Q: At this site on a bacterial esterase, the feature that stands out is a tryptophan, with a second tryptophan and an aspartate close by on the same face. The binder is a 65-residue miniprotein.

Target, the esterase: MRGEAYGPKYWTFISEELPALARSFFPLAEERELNYVAGLSMGGYGAMKLALSHPDRFAAAASLSGALDISYRALNFPDDFKLIYEDVSKIKGSENDLFYLAEQLSGATRQSPKLYQCCGTEDFLYEDNIRFRDYCRELGLNLTYEEEQGEHEWGYWDRKIQNVLNWLPFPARS
Starting binder, the first template: FEPYKEVLDEAKTAGYVAPLIDVSKIPPPIRVVAFSDREEGKRKIIENFRKLSPDTSIFIYGLKK

Predicted complex (target, then binder):
């Protein structure tokens, strides 16, 4: 898994500069209700991090087989993450921890993004997705969860992207 | 600005209807900006989804009127 863009080094780029650059070239709507993010694996982590960190900007976030328990991943597979995070022992309870972000959002009185996650039951990230699902449900967040038999593979993701797009809260056509 | 000219020209030709943009000038992971406002936008995302690297996030925006 490659996650350098979702760590501290590139966070300002992907969360502020890249959207601003896109808006400089394209007539993108600014309404929260027309702003979503989705992603695969570490990109699923990134999508959730964007939306949970900026609930005022994103109406929905979707994760396909996401690495949603990054603290567990970094502690148990530190070689994959030590170039991303200065100290992997400090991820838990930080702004890089989706569980922390979900908890902070649940304590606020403002509108939350709609959340979607899916994972194959044979995916090595399956338990990460179960832990995050259970935590979000405990917190009362608006989460849709789907699973079926499948591994960490394109055959599964090609099917699920269609479900994600149909799930997105697009406004009525005008 | 110049590195995105081809993508910009494609988006303008399509009337800004959901181009799937690869902005991965940074080393992995790749980030893609996609514009989806209608069913054609969804179709373009589906058609191009497996061309993405794993570990990609995509931004999905509606368009200004």
């Amino acid at each position: 898994m490659r996650g350098e863009a979702y760590g501290p080094k590139y966070w300002t780029f992907i969360s502020e500069e890249l959207p601003a650059l896109a808006r400089s070239f394209f007539p993108l709507a600014e309404e929260r209700e027309l702003n979503y993010v989705a992603g695969l694996s570490m990109g699923g982590y990134g999508a959730m991090k964007l939306a949970l960190s900026h609930p005022d900007r994103f109406a929905a976030a979707a994760s396909l087989s996401g690495a949603l328990d990054i603290s567990y991943r970094a502690l148990n597979f530190p070689d994959d993450f030590k170039l991303i995070y200065e100290d992997v022992s400090k991820i838990k309870g930080s702004e890089n921890d989706l569980f922390y972000l979900a908890e902070q959002l649940s304590g606020a009185t403002r509108q939350s993004p709609k959340l979607y996650q899916c994972c194959g039951t044979e995916d090595f990230l399956y338990e990460d997705n179960i832990r995050f699902r259970d935590y979000c449900r405990e917190l009362g967040l608006n989460l849709t969860y789907e699973e079926e038999q499948g591994e960490h593979e394109w055959g599964y993701w090609d099917r699920k992207i269609q479900n994600v797009l149909n799930w997105l809260p697009f406004p009525a056509r005008s | 600005f110049e590195p995105y000219k081809e993508v910009l020209d494609e988006a303008k030709t399509a009337g800004y209807v959901a181009p799937l943009i690869d902005v991965s000038k940074i080393p992995p992971p790749i980030r893609v900006v996609a514009f989806s406002d209608r069913e054609e936008g969804k179709r373009k995302i589906i058609e191009n989804f497996r061309k993405l690297s794993p570990d990609t996030s995509i931004f999905i925006y509606g368009l200004k009127k």

What does the template set against this site, and how is a change judged?

A: The tryptophan is target Trp154, near Trp157 and Asp158. Binder Phe49 and Pro54 rest against both tryptophans, while binder Arg50 forms a salt bridge with Asp158. Alongside, the binder's third strand pairs with the target strand running from Tyr36 to Leu40, and its first helix covers Phe25 and Phe26. All of this is modelled: structures are computed, and each substitution's effect is inferred from how favorably a structure prediction model rates the interface, not measured.

Q: Take I26N, in a binder loop, together with R38P, in the second helix. What happens?

A: A large predicted gain, so both substitutions enter the template. Ile26 leaves its contacts with target Tyr10 and Phe13, and Asn26 finds no lasting partner. Arg38 sits near target Arg173, a like charge; Pro38 instead meets Phe170. Relief of that repulsion may help, but the two changes come together and neither can be credited alone.

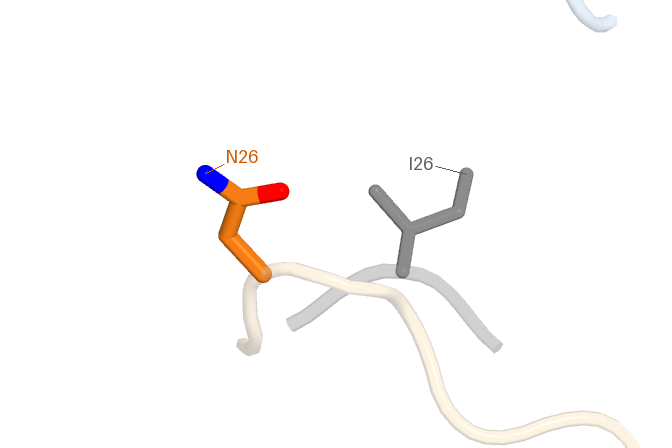
Close-up of I26N, with the old binder laid onto the new pose, the old side chain gray and the new one orange; no target residue, which would be blue, is close enough to be drawn. Only one of the repeated predictions is pictured each time, with dashes for its possible hydrogen bonds; the description keeps to bonds found in a majority of the models.

Q: What about L8M, in the first helix, with L63V, near the end of the chain?

A: No real predicted change, and the template stays. Met8 keeps Leu8's contact with target Phe25 but drops Phe26. Val63 keeps Pro27 and trades Leu28 for Phe26. One nonpolar side chain replaces another at both positions, which probably explains the small effect.

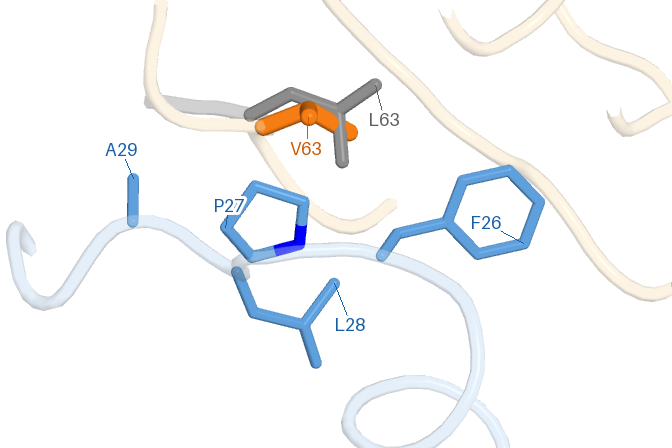
Close-up of L63V with target Phe26, Pro27, Leu28 and Ala29.

Q: And I46T, in the second helix, with F59D, in the third strand?

A: The variant shows a predicted loss and is set aside. Thr46 gives up contacts with target Ile161 and Leu165 for a hydrogen bond to Gln162. Phe59 is buried against Ile14, Leu18, Val37 and Leu50, whereas Asp59 only grazes that area. A charge suits such a greasy pocket poorly, a likely reason for at least part of the loss.

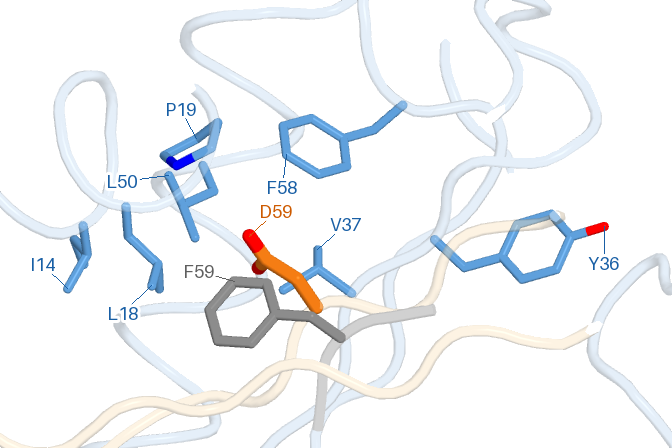
Close-up of F59D with target Ile14, Leu18, Pro19, Tyr36, Val37, Leu50 and Phe58.

Q: Next, R50M, in the second helix, and P54Y, in the loop after it.

A: Again a predicted loss; neither substitution is kept. Tyr54 holds both tryptophans and adds contacts with target Leu40, Ser41 and His152. Met50 still touches Trp154 and Asp158, but it has no charge, so the salt bridge with Asp158 is gone. That missing bridge is the likelier cause, though the pair doesn't prove it.

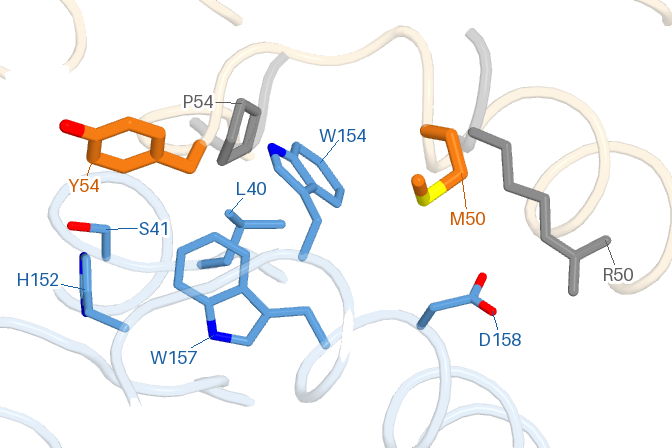
Close-up of P54Y and R50M with target Leu40, Ser41, His152, Trp154, Trp157 and Asp158.

Q: How does V7L, in the first helix, fare with S57Y, in the third strand?

A: The prediction is essentially level, so the template is unchanged. Leu7 repeats Val7's contact with target Phe26. Tyr57 keeps Ser57's hydrogen bond to Tyr10 and also lies against Ile14, Gly43, Gly46 and Leu50. Why this added contact brings no gain isn't clear from the model.

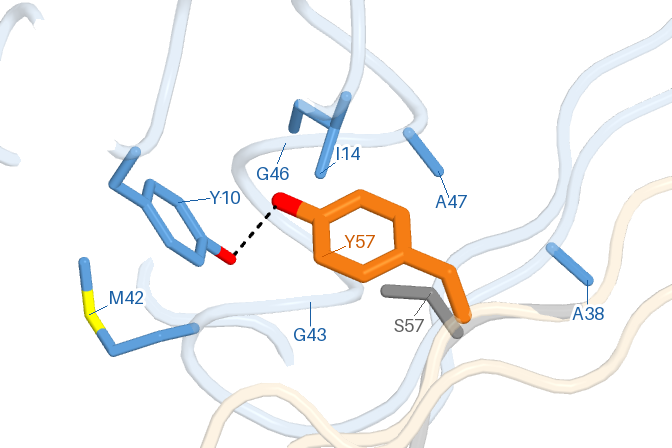
Close-up of S57Y with target Tyr10, Ile14, Ala38, Met42, Gly43, Gly46 and Ala47.

Q: Position 57 again, this time S57L, with F49M in the second helix?

A: This pair brings a predicted gain, and both changes are carried forward. Leu57 exchanges the hydrogen bond to target Tyr10 for contacts with Gly46, Ala47 and Leu50. Met49 keeps Leu40 and Ile161 but lets go of both tryptophans. A nonpolar side chain fits the small, nonpolar surface at 57, which may outweigh what is lost at 49; the two effects aren't separated.

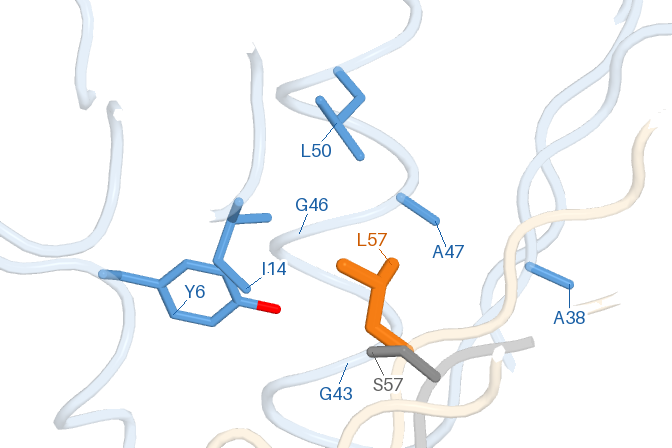
Close-up of S57L with target Tyr6, Ile14, Ala38, Gly43, Gly46, Ala47 and Leu50.

Q: On that template, what do M49Y and Y61F, in the third strand, do?

A: Another predicted gain, and both join the template. Tyr49 returns to target Trp154 and Trp157, keeps Leu40 and Ile161, and hydrogen-bonds to Asp158 and to the backbone of Trp157 and Asp158. Phe61 keeps Ala22, Leu28 and Asn35 and adds Pro19. Tyrosine offers both an aromatic ring and a polar group at 49, a plausible source of the gain, though Phe61 may share in it.

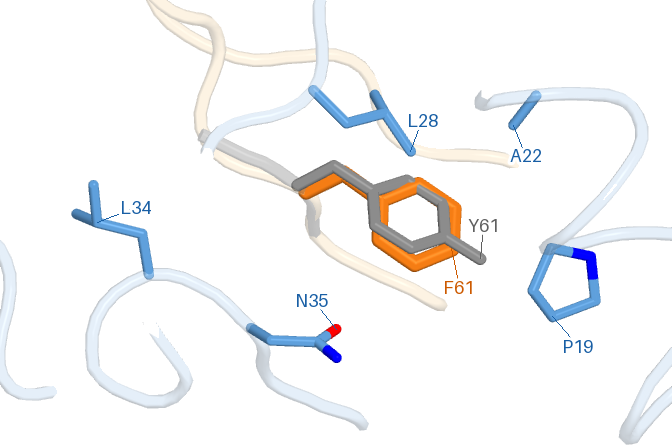
Close-up of Y61F with target Pro19, Ala22, Leu28, Leu34 and Asn35.

Q: Y4L, in the first helix, and R50H, in the second?

A: Nothing much moves in the prediction, and the template stands. Leu4 keeps Tyr4's contacts with target Leu21, Ala22, Phe25 and Phe26 but loses the hydrogen bond to the backbone of Leu18. His50 stays on Trp154 and replaces the salt bridge with a hydrogen bond to Asp158. Much of each side chain's role survives, which fits the flat result.

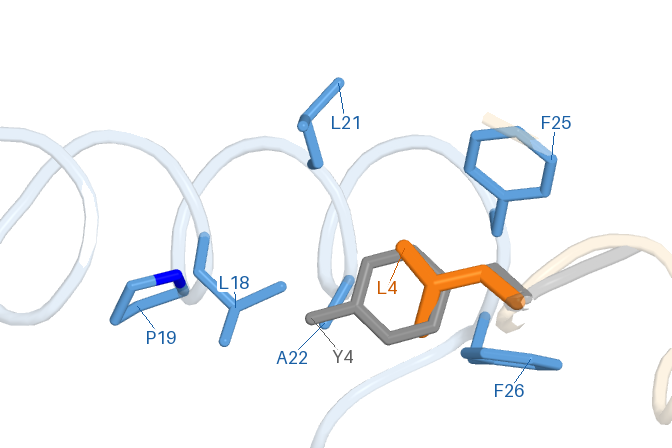
Close-up of Y4L with target Leu18, Pro19, Leu21, Ala22, Phe25 and Phe26.

Q: P27D, in the loop, with I58L, in the third strand?

A: Here the variant takes a large predicted loss and is dropped. Pro27 rests on target Tyr10, while Asp27 merely skims Ala5 and Tyr10. Leu58 keeps the backbone pairing with Ala38 but not the side-chain contact. Putting a charge where a nonpolar residue met an aromatic ring may hurt, but the share of each substitution is unknown.

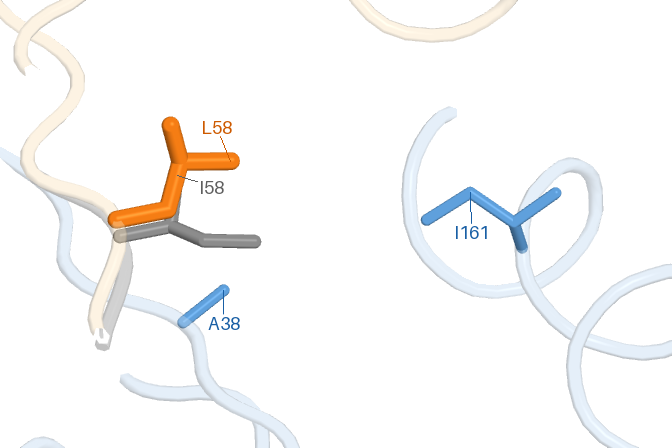
Close-up of I58L with target Ala38 and Ile161.

Q: F1W, at the start of the chain, with Y16W, in the first strand?

A: The prediction barely shifts; the template remains. Trp1 keeps target Leu18, Leu21 and Phe25 and adds Phe13. Trp16 keeps Phe170 and adds Leu34, Tyr36 and Pro171. Both positions stay aromatic, and the contacts don't say why the wider reach earns nothing.

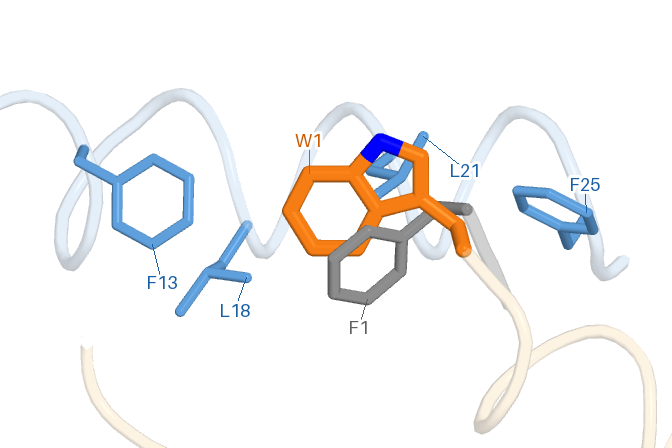
Close-up of F1W with target Phe13, Leu18, Leu21 and Phe25.

Q: Y16T with L57S?

A: A large predicted loss, so neither is adopted. Thr16 lets go of target Phe170 and makes only slight contact with Phe26. Ser57 hydrogen-bonds to the backbone of Gly43 but gives up Gly46, Ala47 and Leu50. Both side chains are smaller and leave nonpolar contacts unfilled, the probable reason, though the loss can't be divided between them.

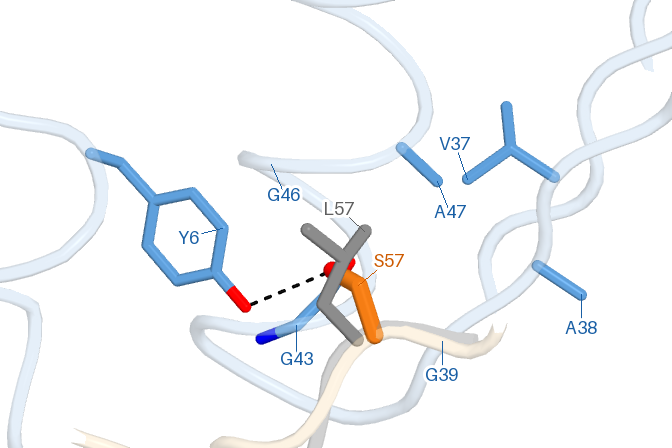
Close-up of L57S with target Tyr6, Val37, Ala38, Gly39, Gly43, Gly46 and Ala47.

Q: F1S, with E39D in the second helix?

A: Little difference is predicted, and the template is kept. Ser1 holds on to target Phe25 but loses Leu18 and Leu21. Glu39 has only a faint contact with Asn166, and Asp39 has none. Position 39 contributes little to begin with, and the contacts at position 1 seem dispensable.

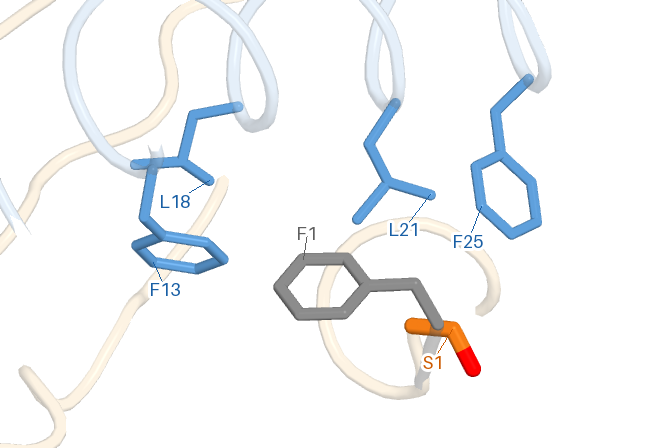
Close-up of F1S with target Phe13, Leu18, Leu21 and Phe25.

Q: P28K, in the loop, and T56S, in the third strand?

A: The outcome is a large predicted loss, and the template doesn't change. Pro28 sits against target Ala5, Tyr10 and Phe13; Lys28 has no settled contact. Ser56 loses the backbone pairing with Leu40. The whole pose also shifts. A charged lysine is a poor stand-in for proline on a nonpolar patch, but the shift blurs any finer explanation.

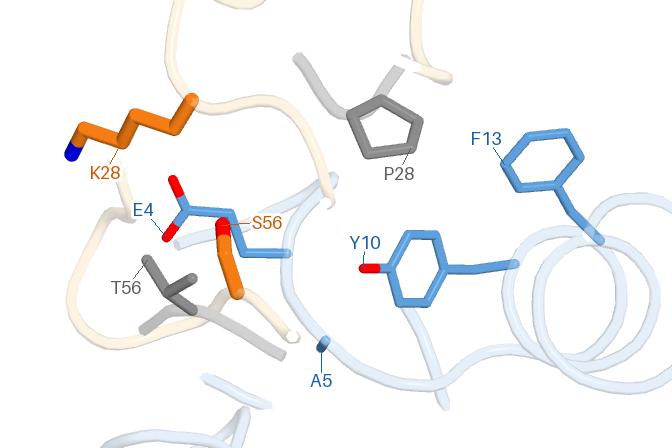
Close-up of T56S and P28K with target Glu4, Ala5, Tyr10 and Phe13.

Q: Y4W, with S53M in the loop before the third strand?

A: This variant, too, suffers a large predicted loss and goes no further. Trp4 keeps target Leu21 and Phe25 but loses Ala22, Phe26 and the hydrogen bond to the backbone of Leu18. Met53 gains contact with Leu40. The pose shifts here as well. Leu4 also lacks that hydrogen bond without a predicted penalty, so its absence alone is a weak explanation; tryptophan's bulk may matter more.

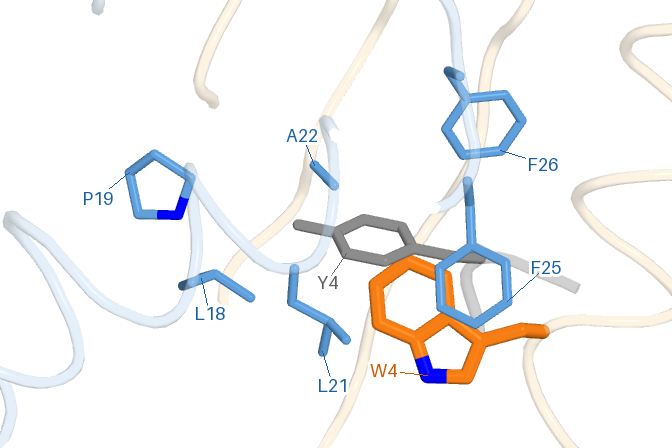
Close-up of Y4W with target Leu18, Pro19, Leu21, Ala22, Phe25 and Phe26.

Q: V17A, in the first strand, with T56H?

A: Predicted binding falls sharply, a large loss, and the template holds. Ala17 is too short to keep Val17's contact with target Phe26. His56 retains the backbone pairing with Leu40 and adds side-chain contact there. The trimmed side chain at 17 may contribute, but the contacts don't account for so large a drop.

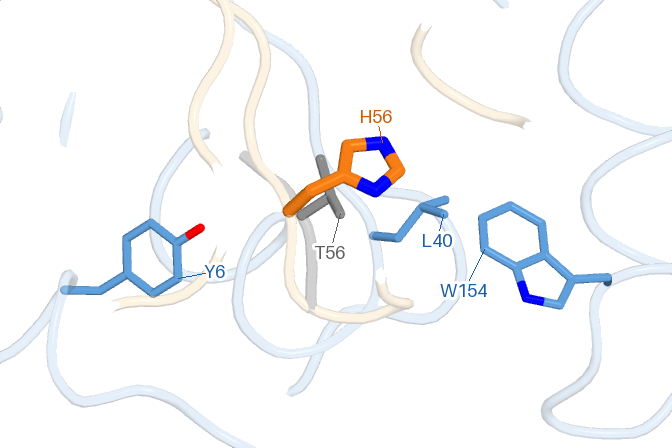
Close-up of T56H with target Tyr6, Leu40 and Trp154.

Q: L8I with L63Y?

A: No meaningful change is predicted, and neither substitution is carried forward. Ile8 keeps target Phe25 and loses Phe26, while Tyr63 keeps both Pro27 and Leu28. The main contacts at these two positions largely persist, which fits the level result.

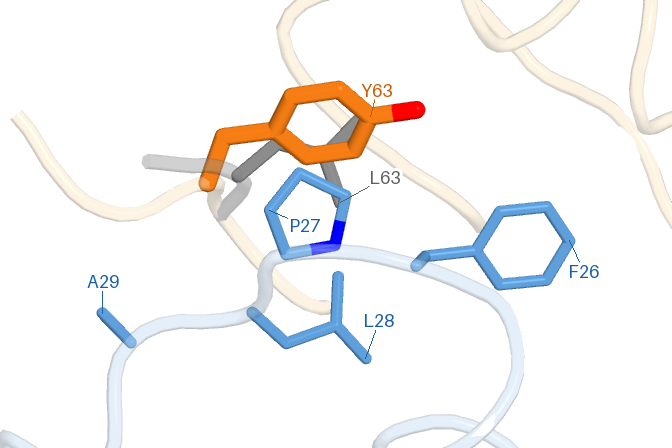
Close-up of L63Y with target Phe26, Pro27, Leu28 and Ala29.

Q: Which design is best overall, and how does it compare with the start?

A: The best is the template that gained M49Y and Y61F. It differs from the start by I26N, R38P, F49Y, S57L and Y61F, and together these give a large predicted gain.

Best design: FEPYKEVLDEAKTAGYVAPLIDVSKNPPPIRVVAFSDPEEGKRKIIENYRKLSPDTLIFIFGLKK

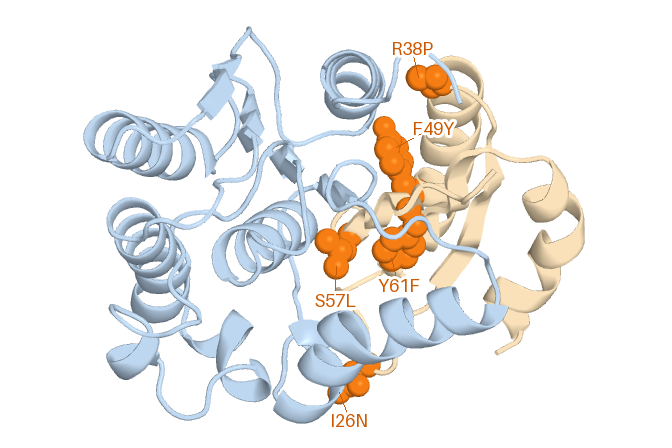
The whole final complex, with the target pale blue, the binder pale orange and the side chains that differ from the start shown as orange spheres.

Q: So what does this target want from a binder?

A: The predictions favor a nonpolar core with a few well-placed polar contacts. Near target Trp154, Trp157 and Asp158, they favor tyrosine at binder position 49 and a partner for Asp158 at 50: arginine, or histidine at no predicted cost. Methionine at 50 comes with a loss, alongside P54Y.

In the third strand, leucine suits 57 beside Gly46, Ala47 and Leu50: its arrival accompanies a gain and its removal a large loss, each time with a second substitution. Position 59 favors a large nonpolar side chain, and phenylalanine works at 61. Threonine at 56 is best left alone, since both replacements tried there sit in variants with large losses.

Prolines at 27 and 28 suit the patch around Ala5, Tyr10 and Phe13, and charged replacements are best avoided. Near Arg173, proline at 38 looks safer than another positive charge. Position 4 accepts tyrosine or leucine, while tryptophan is risky. Position 16 tolerates tryptophan, but threonine appears in a large loss, as does alanine at 17. Positions 1, 8 and 63 are forgiving. Because every variant pairs two substitutions, these are leanings, not isolated effects.